The target was a Myb-like domain-containing protein from Pentapetalae.

Target sequence: MASMSSHGSGTWTVTQNKAFEKALAVYDQDTPDRWLNVAKAVGGKTAEEVKRHYALLVEDVKFIESGQVPFPYRTSGGGNQG

Starting binder: SAKLRAVEGQIIFSVGTRDRLRSMIARARAHIARAGATPSSRRWLREFQDFVSRVEKVIPQLLVRRAEVARRDAAQ

The predicted pose of the binder on its target:
Amino acid sequence: MASMSSHGSGTWTVTQNKAFEKALAVYDQDTPDRWLNVAKAVGGKTAEEVKRHYALLVEDVKFIESGQVPFPYRTSGGGNQG
Amino acid sequence: SAKLRAVEGQIIFSVGTRDRLRSMIARARAHIARAGATPSSRRWLREFQDFVSRVEKVIPQLLVRRAEVARRDAAQ
Repeated sequence: MASMSSHGSGTWTVTQNKAFEKALAVYDQDTPDRWLNVAKAVGGKTAEEVKRHYALLVEDVKFIESGQVPFPYRTSGGGNQG
Repeated sequence: SAKLRAVEGQIIFSVGTRDRLRSMIARARAHIARAGATPSSRRWLREFQDFVSRVEKVIPQLLVRRAEVARRDAAQ
């Protein structure tokens, strides 16, 4: 059982995403405190979760560019999505 | 068809990602306008503009493919 000790939530509200985007523009240097500061601005997400959120955005660009299947299909897991 | 739904999923995902990236660029520009540009903020802005450009190159290709798949489905 993986402990997502803080939250474990994979969903992001519109408000959380807006706060994430604002915070990234402010905390734009790759310092040890970057993701902690972003998380504080977002609320309801840990530093690890916001860092992952950013990393997944970068991966999304790479997958789109390569023509591969989009991330939503990674969580749905099947051909029975229609 | 399954192929059509797959291409449509790729389009929805790519447009959503493009729109998110555009929002991040707009917020970075607003921050730069308020706080002044730094080498770090300029690099961040260029990086995200590059991300948008890469996604925007793909979207027209997906639209063409969707039309192709739709025609094949209709022609049977």

All structures and binding outcomes here were computed, not measured.

For this binder, R20Y with M24K was predicted to hinder binding. Binder Arg20 and Met24 had both rested against target Leu57, and the candidate could not be placed reliably. A charge beside that leucine may have been unfavorable, but neither substitution was tested alone.

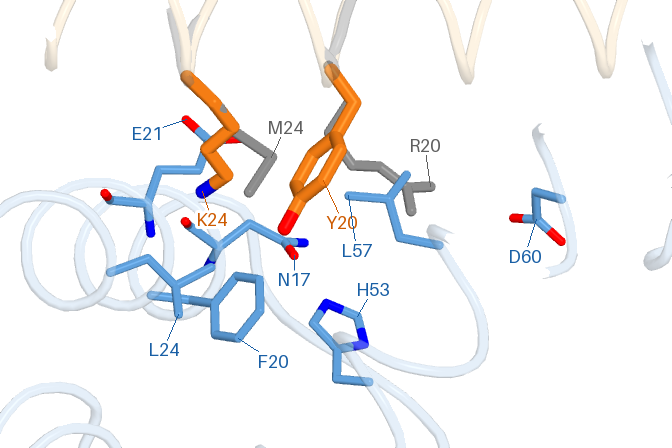
R20Y and M24K, overlaid on the earlier pose near target Glu21 and Leu57, with old side chains gray, new ones orange and target residues blue. Throughout, dashed lines are the polar contacts of just the one model drawn; the text follows the consensus of the predictions, so the two can differ.

It seemed that Q10V with V58F left predicted affinity lower. Binder Gln10 had hydrogen-bonded to the backbone of target Gly67, which a valine side chain cannot do, and binder Val58 had touched target Ile64. No dependable pose emerged.

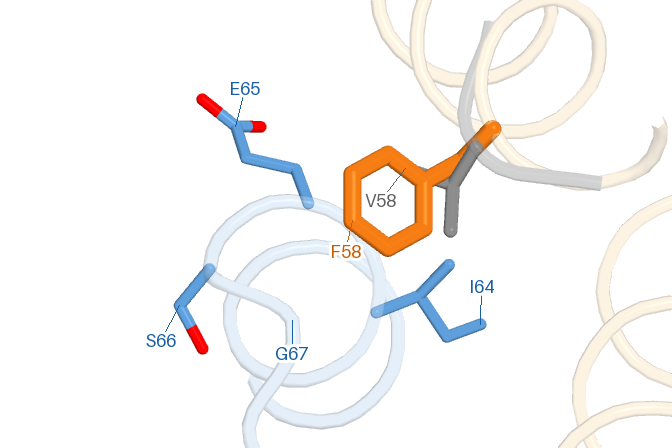
V58F beside target Ile64, Glu65 and Gly67.

E47S with V55K was modelled as a probable large impairment, with no clear placement. Binder Glu47 had lacked a steady contact, whereas Val55 had sat against target Val61 and Ile64, so putting lysine on that nonpolar patch was the likelier cause.

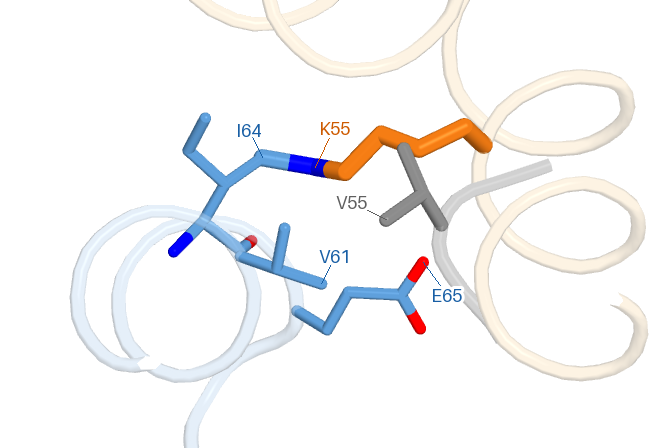
V55K near target Val61, Ile64 and Glu65.

Once R5L and E47D were in the sequence, computed affinity was essentially unchanged. Neither position engaged the target steadily before or after, and the starting binder remained the current lead.

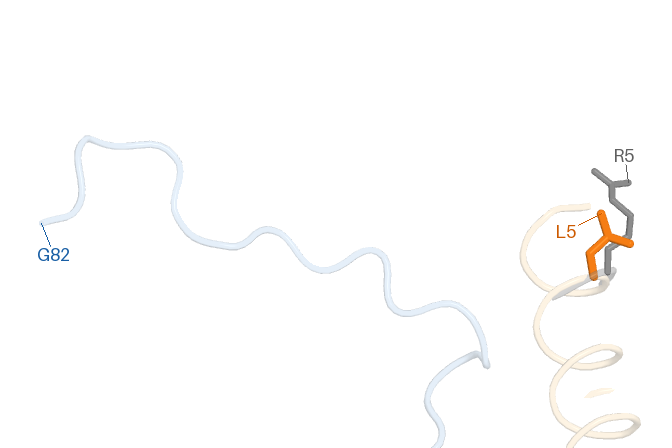
R5L with target Gly82.

For this binder, R27F was predicted to help binding greatly, and the candidate became the current lead. Binder Arg27, in the first helix, had formed a salt bridge with target Glu21 but lay close to the positive Lys22. Phenylalanine kept the packing against target Lys18, Glu21 and Lys22, suggesting that relief from repulsion outweighed the lost bridge. Elsewhere, binder Ser41 and Trp44 gained contacts with target Asp28, and binder Arg43 paired with target Asp30.

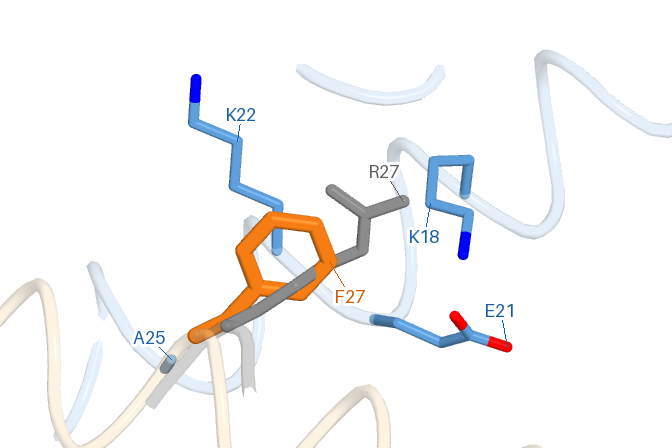
R27F among target Lys18, Glu21 and Lys22.

H31Y appeared to leave modelled affinity lower. Binder His31 had touched target Ala25 and Val26, while tyrosine reached only Val26. The newly gained contacts with target Asp28 and Asp30 also disappeared, perhaps because the larger ring fitted poorly.

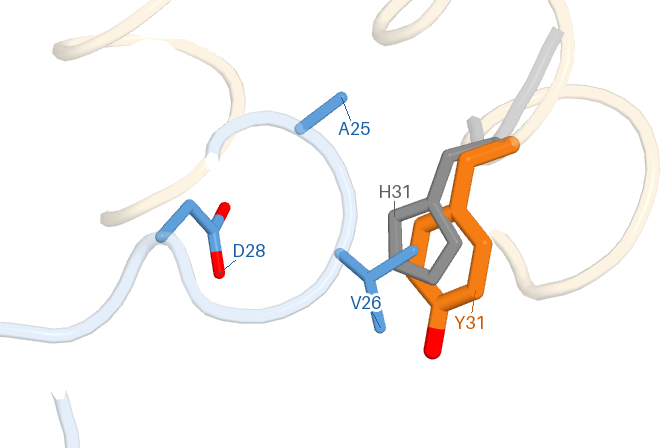
H31Y beside target Ala25, Val26 and Asp28.

R20Q was computed to be a probable wash and was not kept. Binder Arg20 had a salt bridge to target Asp60 in the current lead, and glutamine traded it for packing against target Glu21. Gains and losses around target Asp28 and Asp30 may also have balanced.

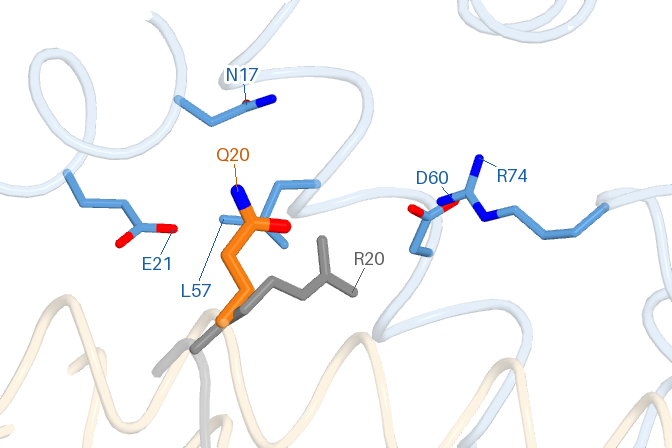
R20Q with target Glu21, Leu57 and Asp60.

Once R20Q and W44F were both in the sequence, predicted affinity was higher, making this candidate the current lead. Binder Trp44, in the second helix, had hydrogen-bonded to target Asp28 and Asp30 and touched Arg34 and Tyr54. Phenylalanine lay against target Leu24, Ala25 and Asp28 instead. Since R20Q alone had been neutral, the gain probably came from W44F, whose smaller ring may have suited this partly nonpolar surface.

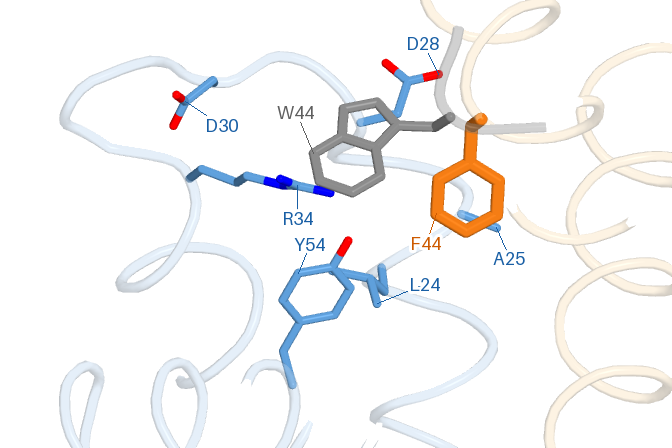
W44F near target Leu24, Ala25, Asp28 and Asp30.

For this binder, F44Y with F48L was expected to help binding, and both were carried into the current lead. Binder Tyr44 kept the same neighbors, while Leu48 only grazed target Tyr54, against which Phe48 had packed. That target tyrosine gained packing from binder Met24 and a hydrogen bond from binder Glu47. The smaller leucine may have made room, though the credit could not be divided here.

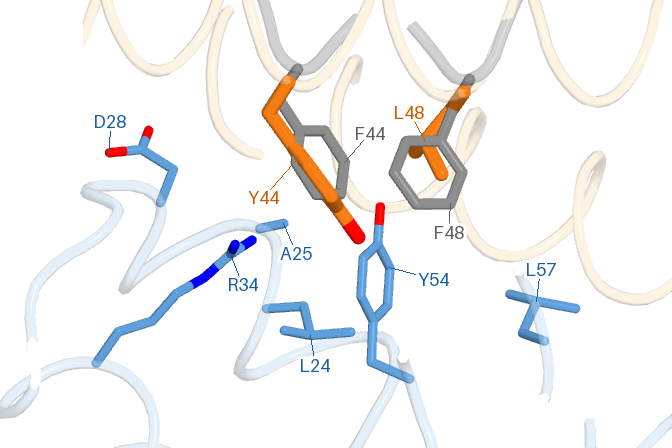
F44Y and F48L with target Leu24, Asp28 and Tyr54.

It seemed that Q10H with Y44F left predicted affinity where it was, and neither was kept. Binder His10 hydrogen-bonded to the target backbone at Ile64 instead of Gly67. Binder Phe44 retained the ring's contacts and added target Tyr54, suggesting that the hydroxyl at position 44 was dispensable in this combination.

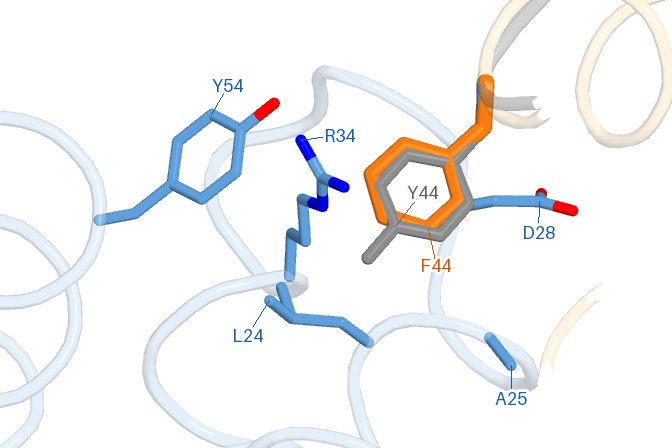
Y44F near target Leu24, Ala25, Asp28 and Tyr54.

R43H with V55W came out of the computation as a probable severe impairment, without a reliable pose. Binder Arg43 had only brushed the target loop from Asp28 to Asp30. Suspicion therefore fell on tryptophan, which may have been too bulky for valine's place against target Val61 and Ile64.

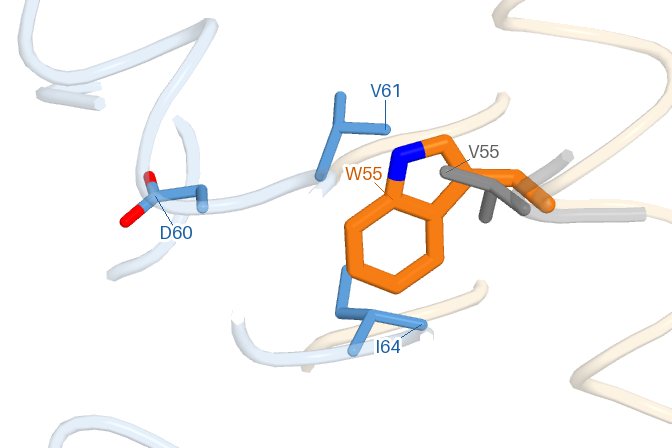
V55W, overlaid on the earlier pose, near target Val61 and Ile64.

Once S14I was in the sequence, modelled affinity was much lower and the binder's placement became uncertain. Binder Ser14 had fitted against target Ile64, where there was probably too little room for a larger, branched side chain, even a nonpolar one.

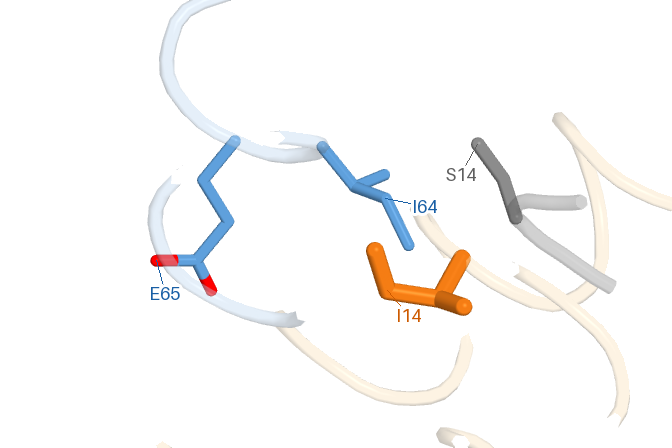
S14I beside target Ile64 and Glu65.

For this binder, S14Y with S23K was predicted to hinder binding greatly. Binder Tyr14 reached target Val61 and Ile64, but the pose shifted, and contacts with target Pro70 and Asp28 were lost. Binder Ser23 had hydrogen-bonded to target Lys18 and Glu21, whereas lysine found no steady partner. Crowding, the missing bonds or both could have been responsible.

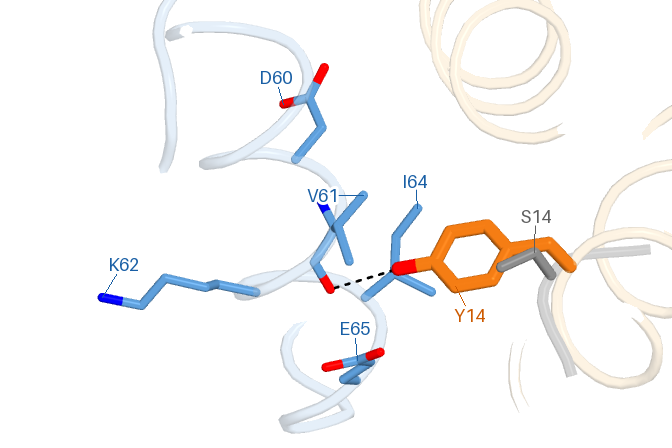
S14Y near target Val61 and Ile64, with the old binder overlaid on the new pose.

F13A with V58W appeared to leave computed affinity lower. Binder Phe13 had covered target Asp60, Ile64 and Pro70, a surface that alanine hardly reached. Binder Trp58 added a hydrogen bond to the backbone of target Ile64 and packing against Gly67, while binder Glu47 lost its bond to target Tyr54. The losses apparently outweighed the gains.

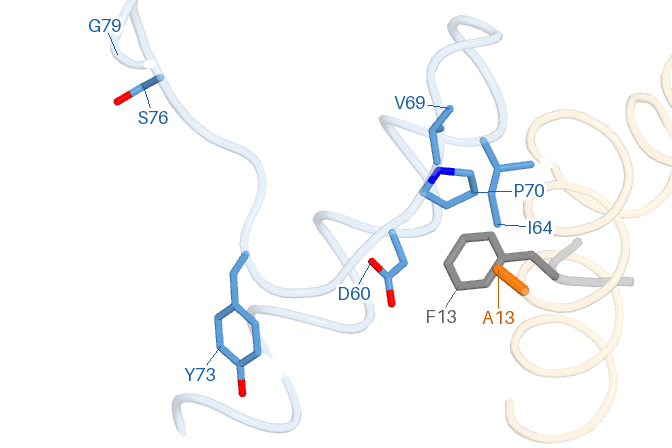
F13A with target Asp60, Ile64 and Pro70.

Q10H alone was modelled as a probable large impairment. Binder Gln10 had bonded to the backbone of target Gly67 and touched Val69, and the candidate had no trustworthy pose. The contacts did not explain why the same histidine had been tolerated alongside Y44F.

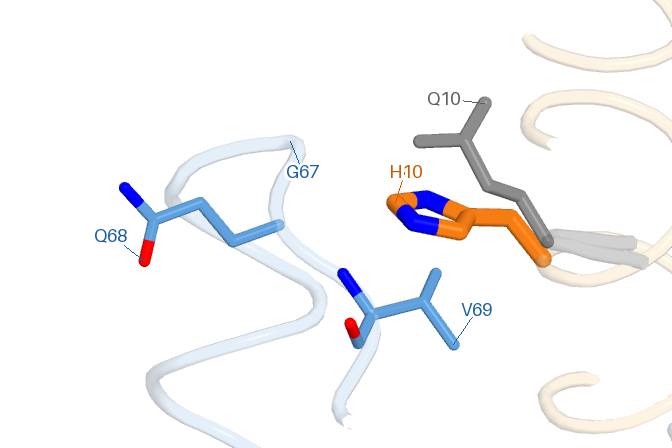
Q10H, overlaid on the earlier pose, beside target Gly67, Gln68 and Val69.

Once A28L was in the sequence, expected affinity was about the same, so the current lead stood. Leucine made fuller contact with target Ala25 than alanine had, but binder Tyr44 lost touch with that residue, possibly cancelling the benefit.

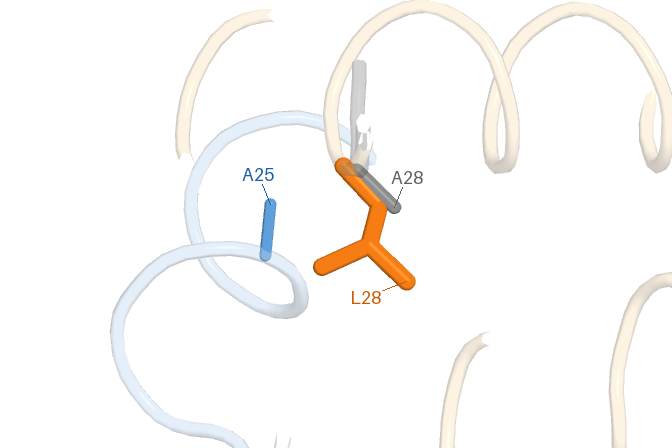
A28L beside target Ala25.

For this binder, S40Y with R54Y was predicted to hinder binding severely, leaving no credible pose. Binder Ser40 had hydrogen-bonded to target Asp28, and binder Arg54 had lain across target Val61 while forming a salt bridge with Glu65. Either bulk at the loop or loss of the charge pair could have done the damage.

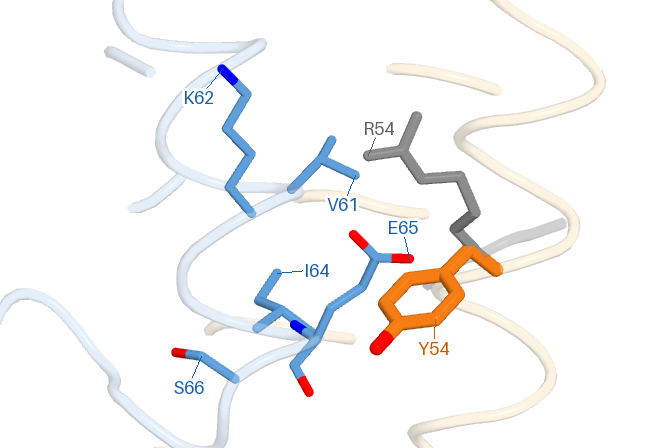
R54Y, overlaid on the earlier pose, near target Val61 and Glu65.

It seemed that F27H left modelled affinity where it was, and it was not adopted. Histidine stayed against target Glu21 and Lys22 but lost Lys18. As histidine is usually uncharged, this fitted the idea that arginine's charge had been the liability.

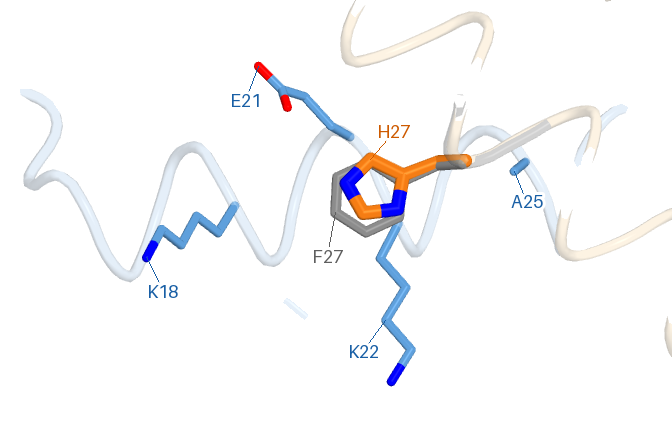
F27H among target Lys18, Glu21 and Lys22.

F27D with F51L was computed to be a probable wash. Binder Asp27 formed a salt bridge with target Lys22 but sat near the like-charged Glu21. Binder Leu51 kept target Val61 and lost target Val58, while other contacts came and went. In this pairing at least, position 27 did not seem to need a ring.

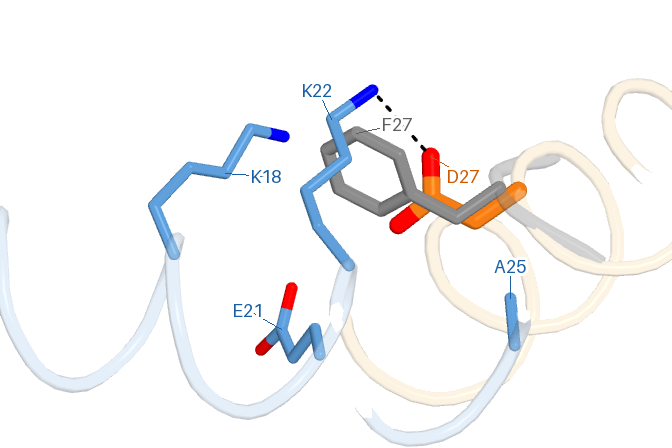
F27D among target Lys18, Glu21 and Lys22.

The best design overall carried R20Q, R27F, W44Y and F48L. It was predicted to bind far better than the starting binder, and its interface was modelled with confidence.

Final binder: SAKLRAVEGQIIFSVGTRDQLRSMIAFARAHIARAGATPSSRRYLRELQDFVSRVEKVIPQLLVRRAEVARRDAAQ

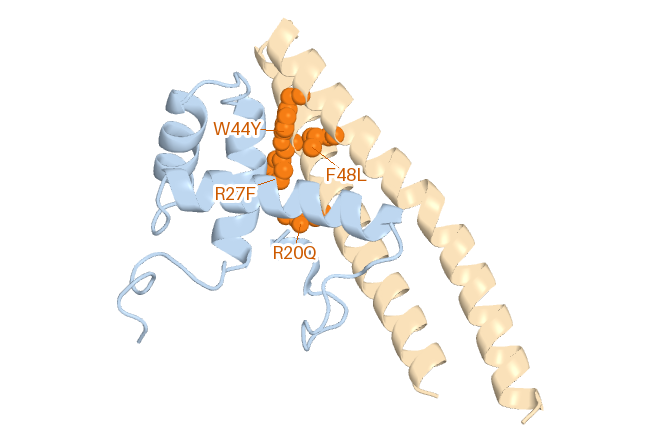
The final complex, with the target pale blue, the binder pale orange and side chains that differ from the start as orange spheres.

The predictions favored removing arginine from binder position 27, opposite target Lys18, Glu21 and Lys22. Phenylalanine there gave the clearest gain, and histidine did about as well. They also favored phenylalanine or tyrosine over tryptophan at binder position 44, against target Leu24, Ala25 and Asp28. Binder Tyr44 did well together with Leu48, with Met24 and Glu47 engaging target Tyr54, and binder His31 was preferred to tyrosine beside target Ala25 and Val26.

Around target Val61 and Ile64, the predictions favored keeping the binder's compact Ser14 and Val55 and its aromatic Phe13. They also favored keeping its polar partners: Gln10 for the backbone of target Gly67, Ser23 for target Lys18 and Glu21, Ser40 for target Asp28 and Arg54 for target Glu65. Apart from Ser14 and Gln10, these preferences rested on paired substitutions. The changes that repeatedly accompanied large predicted losses, and so were the chief ones to avoid, were added bulk at binder position 14 and bulk or charge at position 55.